# Mutations in a nanobody designed against a putative Xre family DNA-binding protein

The target is a putative Xre family DNA-binding protein from Gammaproteobacteria.

Target sequence: MKTTAFGRYLRKLRIDKGMILKDLADALGVSSAYLSALELGKKNISDEVVNQIIGLYGLNANEANELRDAATVSQPVVKFDLKNANSQERELVAVFARKYQEMSPEKKEKLMDFLEG

Starting nanobody (VHH) sequence: QVQLVESGGGLVQTGGSLRLSCAASGRTGSIRIMGWFRQAPGKEREFVSSISRSRGRTFYANSVKGRFTISRDNAKNTVYLQMNSLKAEDTAVYYCAAMRYALSQGTSPFLYDYWGQGTQVTVSS

Structure prediction before any mutation:
């Protein structure tokens, strides 16, 4: 199953509000296909779409943070704006982008430990 | 896989304290965030607190901030929830949870991959 954290969270919200996928898509002014793609993590989830959902469902601060967290971990693409980066920073990002899938699970865990530190 | 076992629940008087423990076993190296949630009868499961693996960054629901403290013993793969100044509203089943994603504060229950079976905390007057 390719359901993402964002997709699972958003389905809970719309079911709690008695809405099917089409109802939410209509309320957001987008197609059902586009909304499905967001739920499946196939398209980038913009801050604007997240804010529209927050407003539509009247989410409080905790609920809004939960939705933002879910969106953060469900993005299909991460972009780096390197216009102000130096040569070493550009190289670091490029090397990471090429190598991250090759890293063993153990190396990925250690890198995450380092980055969190 | 990862197994989570909670302990330390029980009955306590208002104003009292309890310390909950959650022992993680199995493939624990993949865990980035551990958290505590609680569920009172007839209510939805709600976030209580979370802690990150490396730096021990903590986050708390507003309703428990200042009263509850989450901590972690990485050597034992165990997290603790110290609950002080307990109120009747804190009565619930408390669940430990673990997540593989580090880029979150850990407030959404849908982000967590692993869940314990829960431990009952009852606060009586």
């Amino acid at each position: 199953m390719k359901t993402t954290a964002f997709g699972r969270y958003l389905r809970k919200l719309r079911i709690d509000k008695g809405m099917i996928l089409k109802d939410l898509a209509d309320a957001l002014g987008v197609s059902s296909a586009y909304l499905s793609a967001l739920e499946l993590g196939k398209k980038n989830i913009s801050d604007e779409v997240v804010n529209q959902i927050i407003g539509l469902y009247g989410l409080n601060a905790n609920e809004a943070n939960e939705l933002r967290d879910a969106a953060t971990v469900s993005q299909p693409v991460v972009k780096f704006d390197l216009k102000n980066a130096n040569s070493q920073e550009r190289e670091l990002v490029a090397v990471f982008a090429r190598k991250y899938q090759e890293m063993s699970p153990e190396k990925k865990e250690k890198l995450m430990d380092f980055l969190e530190g | 896989q990862v197994q989570l076992v909670e302990s330390g629940g029980g009955l306590v008087q208002t104003g009292g304290s309890l310390r909950l423990s959650c022992a993680a076993s199995g493939r624990t190296g993949s865990i980035r965030i551990m958290g505590w949630f609680r569920q009172a009868p007839g209510k939805e499961r709600e976030f209580v607190s979370s802690i990150s693996r490396s730096r021990g960054r903590t986050f708390y629901a507003n309703s428990v901030k200042g009263r509850f403290t989450i901590s972690r013993d990485n050597a034992k793969n165990t997290v603790y929830l110290q609950m002080n100044s307990l109120k009747a509203e804190d009565t619930a089943v408390y669940y430990c949870a673990a997540m593989r994603y580090a880029l979150s504060q850990g407030t959404s229950p849908f982000l967590y991959d692993y869940w314990g079976q829960g431990t009952q905390v009852t606060v009586s007057s």

Nothing here has been assayed: all structures and effects on binding are a model's predictions.

## R53K

With R53K in the binder's CDR2 (each chain is numbered sequentially), predicted binding holds about steady. Lysine keeps the salt bridge that arginine makes with target D113, suggesting that either positive side chain can serve here. The template, meaning the best design so far and the parent of each mutant, remains the starting nanobody.

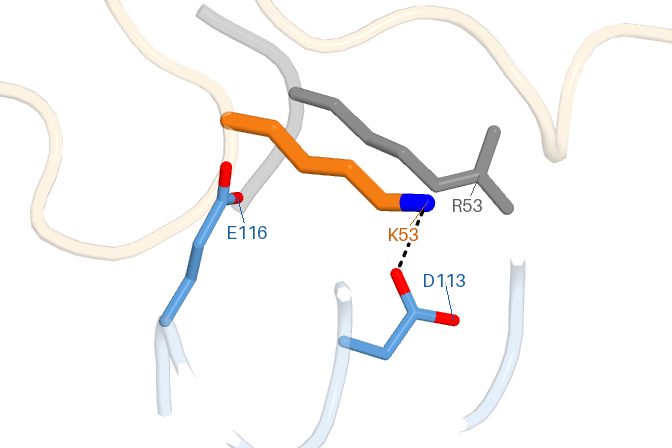
R53K beside target D113 and E116, with the old side chain in gray, the new one in orange and target residues in blue. Throughout, dashed lines are the polar contacts of just the one model drawn; a bond that most other predictions lack is treated as absent in the text.

## A102V

Modelling places the CDR3 mutant A102V roughly level with the template. Alanine rests against target E116, and the larger valine also reaches target M112, while binder R55 gains contact with E116. There appears to be room for a branched side chain but little reward for it, and alanine is retained.

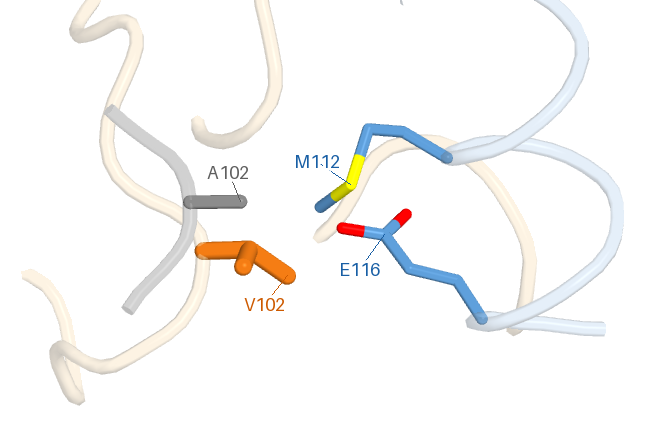
A102V with target M112 and E116.

## R55F

In the computational screen, R55F is predicted to leave binding essentially unchanged. This CDR2 arginine only grazes target E116 and G117, and phenylalanine finds no lasting contact. Elsewhere, binder L111 picks up target A5. The arginine seems to contribute little in this pose, and the mutation is not carried forward.

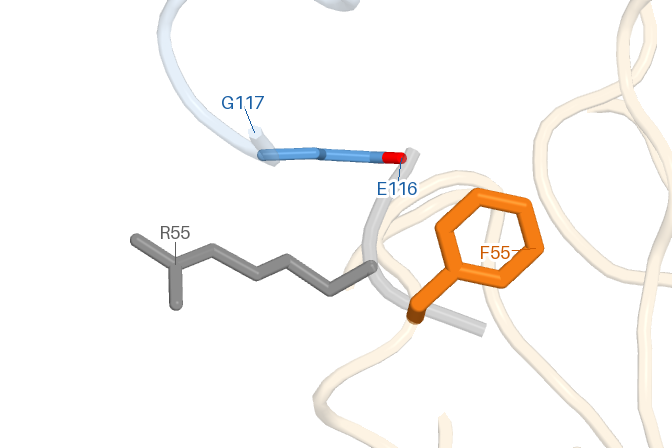
R55F with target E116 and G117.

## G29S

With G29S in place, the binder is expected to bind about as well as the template. Glycine and serine alike just brush target E109 from CDR1, so the added hydroxyl gains no clear partner. A new contact between binder L103 and target V73 brings no evident benefit, and glycine stays.

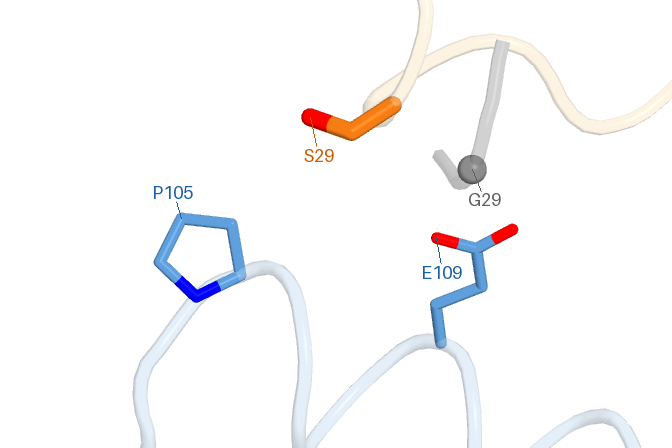
G29S with target P105 and E109.

## L111R

Introduced into CDR3, L111R greatly improves predicted binding. Leucine lies against target D69 and A70. Arginine keeps the A70 contact, extends along target Y9 and E66, forms a salt bridge with E66 and hydrogen-bonds to its backbone. Nearby, binder Y101 meets target R8, binder L103 meets target V73, and binder S104 hydrogen-bonds to E66.

Arginine probably suits this site because its long stem preserves nonpolar packing while its charged tip engages an acidic residue, which leucine cannot do. This mutant becomes the template.

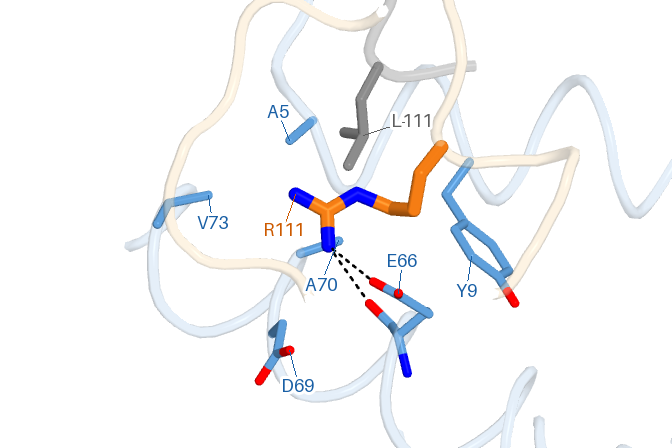
L111R among target A5, Y9, E66, D69, A70 and V73.

## R27H + Y112R

For R27H + Y112R, computed binding gets much worse. In the template, R27 of CDR1 has no stable target contact, and Y112 of CDR3 hydrogen-bonds through its backbone to target K12. The mutant cannot be placed reliably, so its contacts offer no explanation. An arginine near K12 might be repelled, but neither mutation is tested alone. Both are discarded.

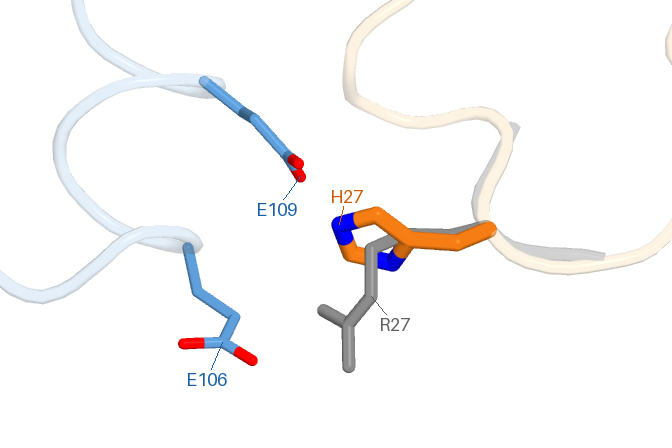
R27H with target E106 and E109, the mutant overlaid on the template's pose.

## R55Y + F110I

With R55Y + F110I, binding drops sharply, according to the model. Binder R55, which in this template touches target G117 and hydrogen-bonds to its backbone, becomes a tyrosine that only leans on target E116 and G117. Binder F110 spans target Y9, K12, L13 and D16, whereas isoleucine reaches just Y9 and K12. Binder A102 also loses target E116, and binder S108 loses its packing against target Y9 and E63.

Isoleucine plausibly covers this helical surface less well than a flat ring, although the loss cannot be assigned to one mutation. The template is unchanged.

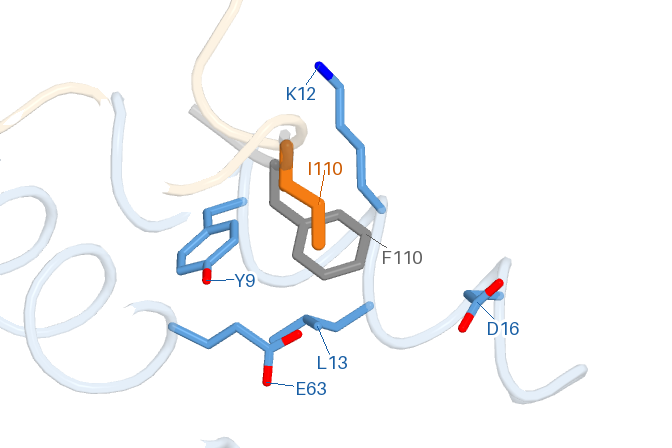
F110I with target Y9, K12, L13, D16 and E63.

## L103H + T107H

The prediction for L103H + T107H falls far below that for the template. In the template's CDR3, L103 contacts target V73, while T107 sits against target N62 and hydrogen-bonds to target E66 through both backbone and side chain. No dependable pose emerges for the mutant. A polar imidazole may be a poor substitute for leucine beside a valine, but either histidine could be responsible, and neither is kept.

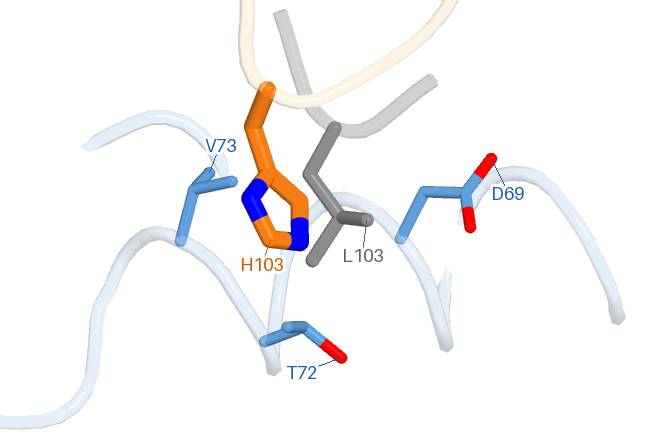
L103H with target D69, T72 and V73.

## G106Y + R111H

The screen predicts that G106Y + R111H weakens binding severely. Both binder positions engage target E66 in the template, G106 through a backbone hydrogen bond and R111 through its salt bridge, hydrogen bond and packing. The mutant's placement is too uncertain to show what survives. Histidine, shorter and mostly neutral, is unlikely to sustain the salt bridge, and tyrosine may not fit where glycine does, but these effects are not separated. The pair is dropped.

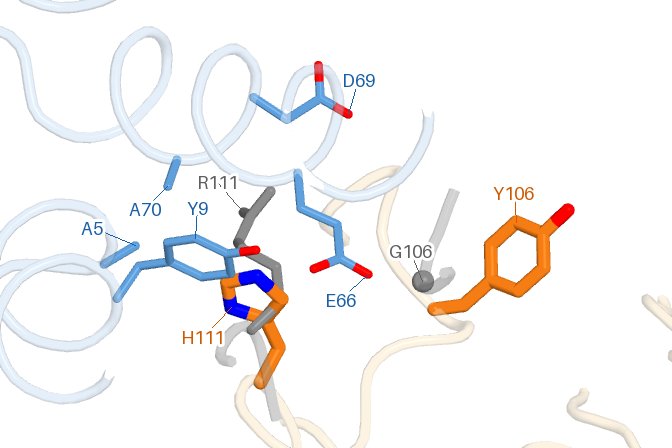
G106Y + R111H with target A5, Y9, E66, D69 and A70.

## R32F

Carrying R32F, the binder is expected to bind far more weakly. R32 in CDR1 forms a salt bridge with target D113, which phenylalanine cannot make, and the model finds no convincing arrangement for the mutant complex. Since this is the only change, the charge pair may be an important anchor outside CDR3. Arginine is retained.

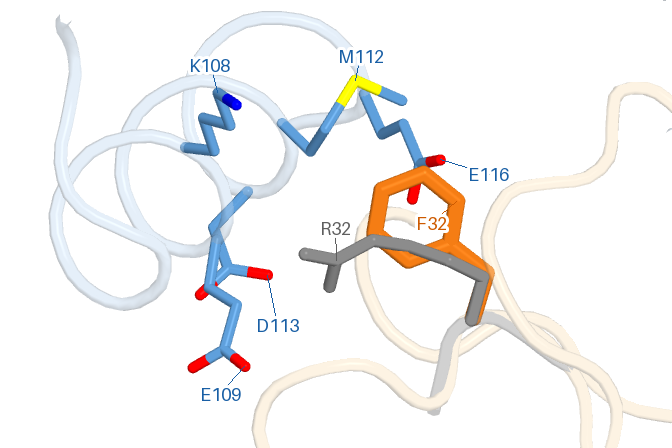
R32F overlaid on the template's pose, with target K108, E109, M112, D113 and E116.

## Y101W

When introduced into CDR3, Y101W impairs modelled binding. Tyrosine contacts target A5 and R8 and hydrogen-bonds to R8, whereas tryptophan keeps only the packing against R8. The larger ring lacks an oxygen to accept a hydrogen bond from arginine, which may account for part of the decline. The template stands.

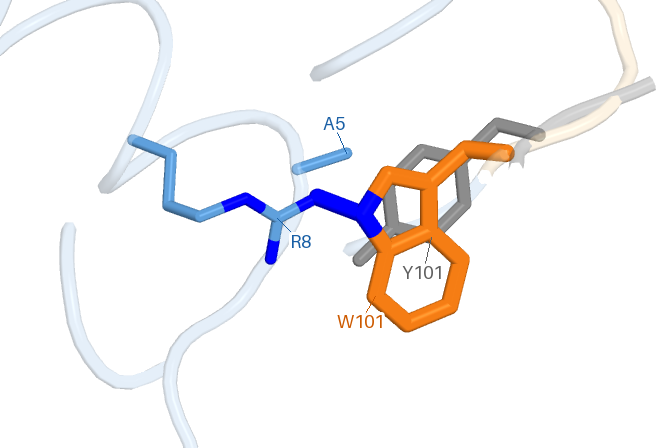
Y101W with target A5 and R8.

## S108R

In the case of S108R, predicted binding gets far worse. The CDR3 serine nestles against target Y9, E63 and E66 and hydrogen-bonds to Y9. Arginine touches only E66 and forms no salt bridge, despite the acidic neighbours. Binder A102 loses target E116, and binder F110 loses target L13.

A new salt bridge from binder R27 to target E109 does not compensate, nor does the separation of binder R100 from the like-charged target R8. The site seems to need a small side chain more than a complementary charge, and serine stays.

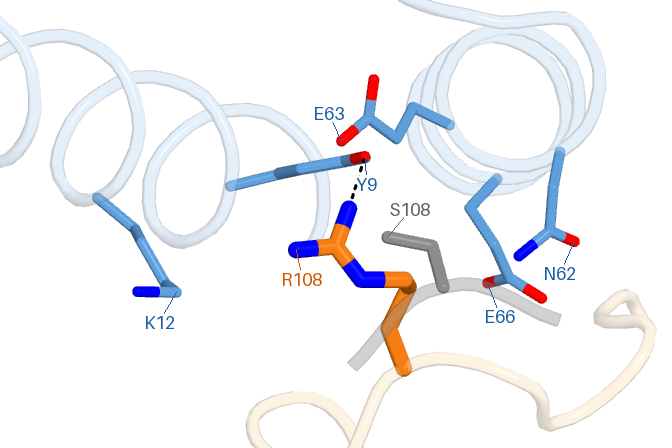
S108R with target Y9, K12, N62, E63 and E66.

## T107Y

With T107Y in CDR3, binding rises, according to the model. Tyrosine preserves threonine's contact with target N62 and its backbone hydrogen bond to target E66, but gives up the side-chain hydrogen bond to E66. Elsewhere, binder R27 pairs with target E109, and the backbones of binder S108 and F110 bond to target E66 and K12, respectively. Binder Q105 loses its backbone bond to E66, S108 leaves target E63, and the binder's own D113 loses a salt bridge with K12.

These mixed changes do not clearly explain the gain, though they suggest that the threonine hydroxyl is dispensable. The mutant, carrying T107Y + L111R, becomes the template.

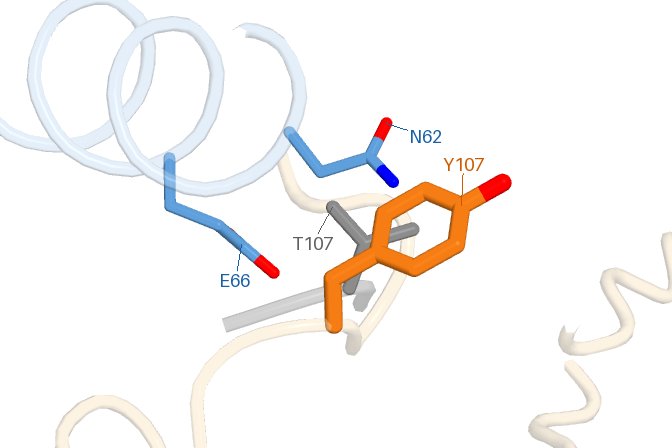
T107Y with target N62 and E66.

## L103Y

Modelling puts L103Y far below the template. The binder's leucine now fits against target D69, T72 and V73, of which tyrosine retains only V73. Binder Y101 and A102 lose target A5 and E116, respectively, although binder S108 gains a hydrogen bond to target E66 and binder R100 moves away from target R8. The long, rigid ring probably fits this patch poorly and displaces its neighbours in the loop. Leucine is kept.

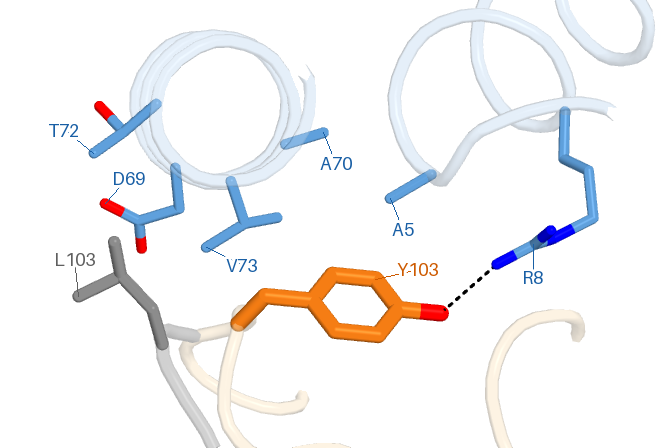
L103Y with target A5, R8, D69, A70, T72 and V73.

## R111L

In the screen, the reversion R111L is predicted to weaken binding greatly. Arginine's interactions with target Y9, E66 and A70 vanish, leucine settles on target V73, and the pose shifts. Binder S104 and Q105 now hydrogen-bond to target D69 and binder R32 meets target M112, while binder S54 loses its bond to the backbone of target D113 and binder Y101 leaves target A5.

The result mirrors L111R and supports the inference that arginine holds CDR3 in register on E66. R111 remains in the template.

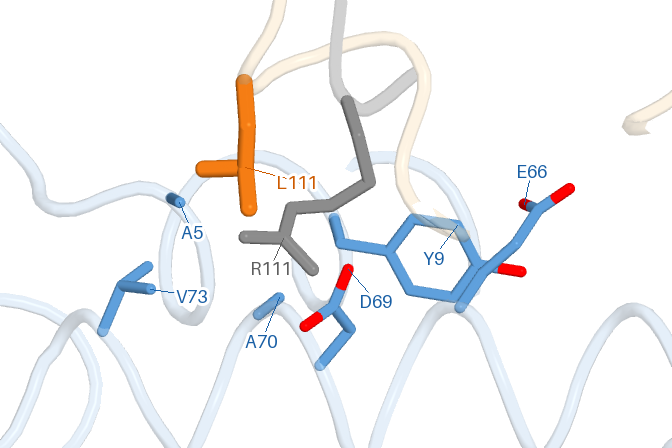
R111L with target A5, Y9, E66, D69, A70 and V73.

## Y101K

With Y101K in place, the binder is expected to bind much less well. The template's tyrosine rests on target A5, but the lysine mutant yields no trustworthy pose from which to read contacts. Repulsion is a reasonable guess, since the mutation adds a positive charge near target R8, already close to binder R100. It is not adopted.

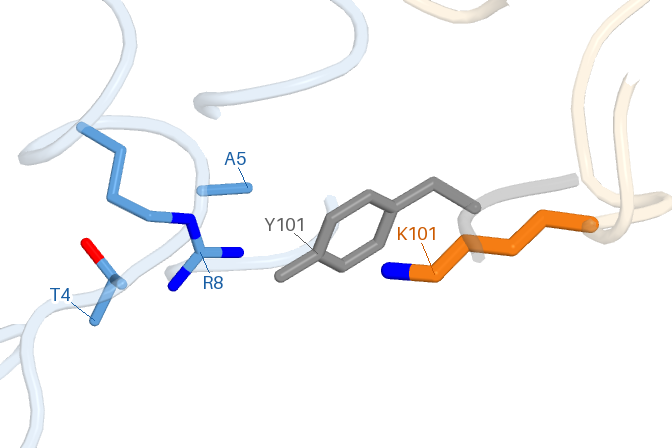
Y101K with target T4, A5 and R8.

## Y101E + F110Y

Introduced together, Y101E + F110Y improve predicted binding. Binder E101 keeps the contact with target A5 and adds a salt bridge to target R8. Binder Y110 preserves phenylalanine's packing on target Y9, K12, L13 and D16 and its backbone bond to K12, and adds a hydrogen bond to D16. Binder Q105 regains its bond to target E66, and binder D113 its salt bridge with K12. The hydrogen bonds from binder S54 to the backbone of target D113, and from the binder S108 backbone to E66, are lost.

Each mutation appears to add a polar partner without sacrificing packing, but their separate contributions are unknown. Both are carried forward.

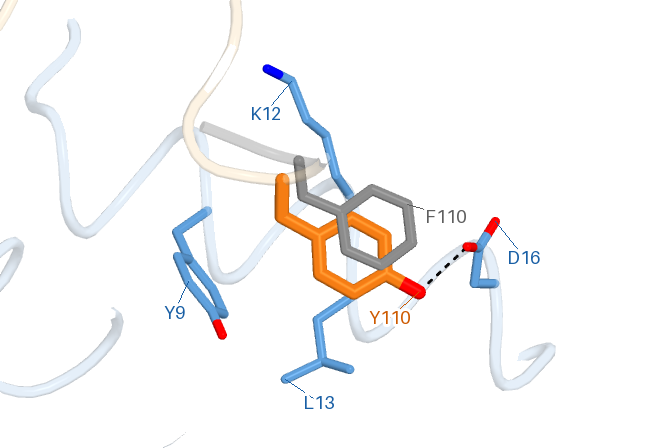
F110Y with target Y9, K12, L13 and D16.

## Y101E + T107Y + F110Y + L111R

The best design overall combines these CDR3 mutations. It is predicted to bind far better than the starting nanobody, and its interface is modelled with confidence.

Final sequence: QVQLVESGGGLVQTGGSLRLSCAASGRTGSIRIMGWFRQAPGKEREFVSSISRSRGRTFYANSVKGRFTISRDNAKNTVYLQMNSLKAEDTAVYYCAAMREALSQGYSPYRYDYWGQGTQVTVSS

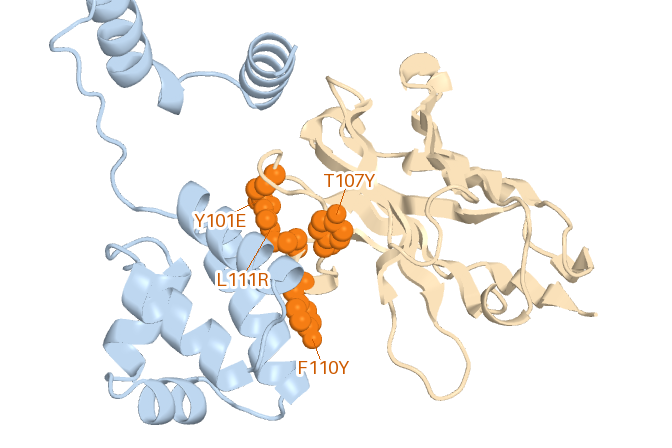
The whole final complex, with the target in pale blue, the binder in pale orange and the side chains that differ from the start as orange spheres.

The predictions favour a binder whose CDR3 gathers around target E66. The best-supported requirement is arginine at binder position 111, which pairs with E66 and lies along target Y9 and A70. Around it, they favour a small hydrogen-bonding serine at 108, leucine at 103 against target D69, T72 and V73, and tyrosine over threonine at 107. An acidic residue at binder position 101, facing target R8, and an aromatic ring at 110, with a hydroxyl for target D16, also appear favourable, though both inferences rest on double mutants. Outside CDR3, target D113 is best met by positive side chains: arginine at binder position 32, and arginine or lysine at 53.

The binder changes to avoid, by these predictions, are leucine at 111, phenylalanine at 32, arginine at 108, tyrosine at 103, and lysine or tryptophan at 101. The single mutations tried at 29, 55 and 102 make little difference. Overall, the modelled target seems to reward complementary charge where the new side chain also preserves close packing.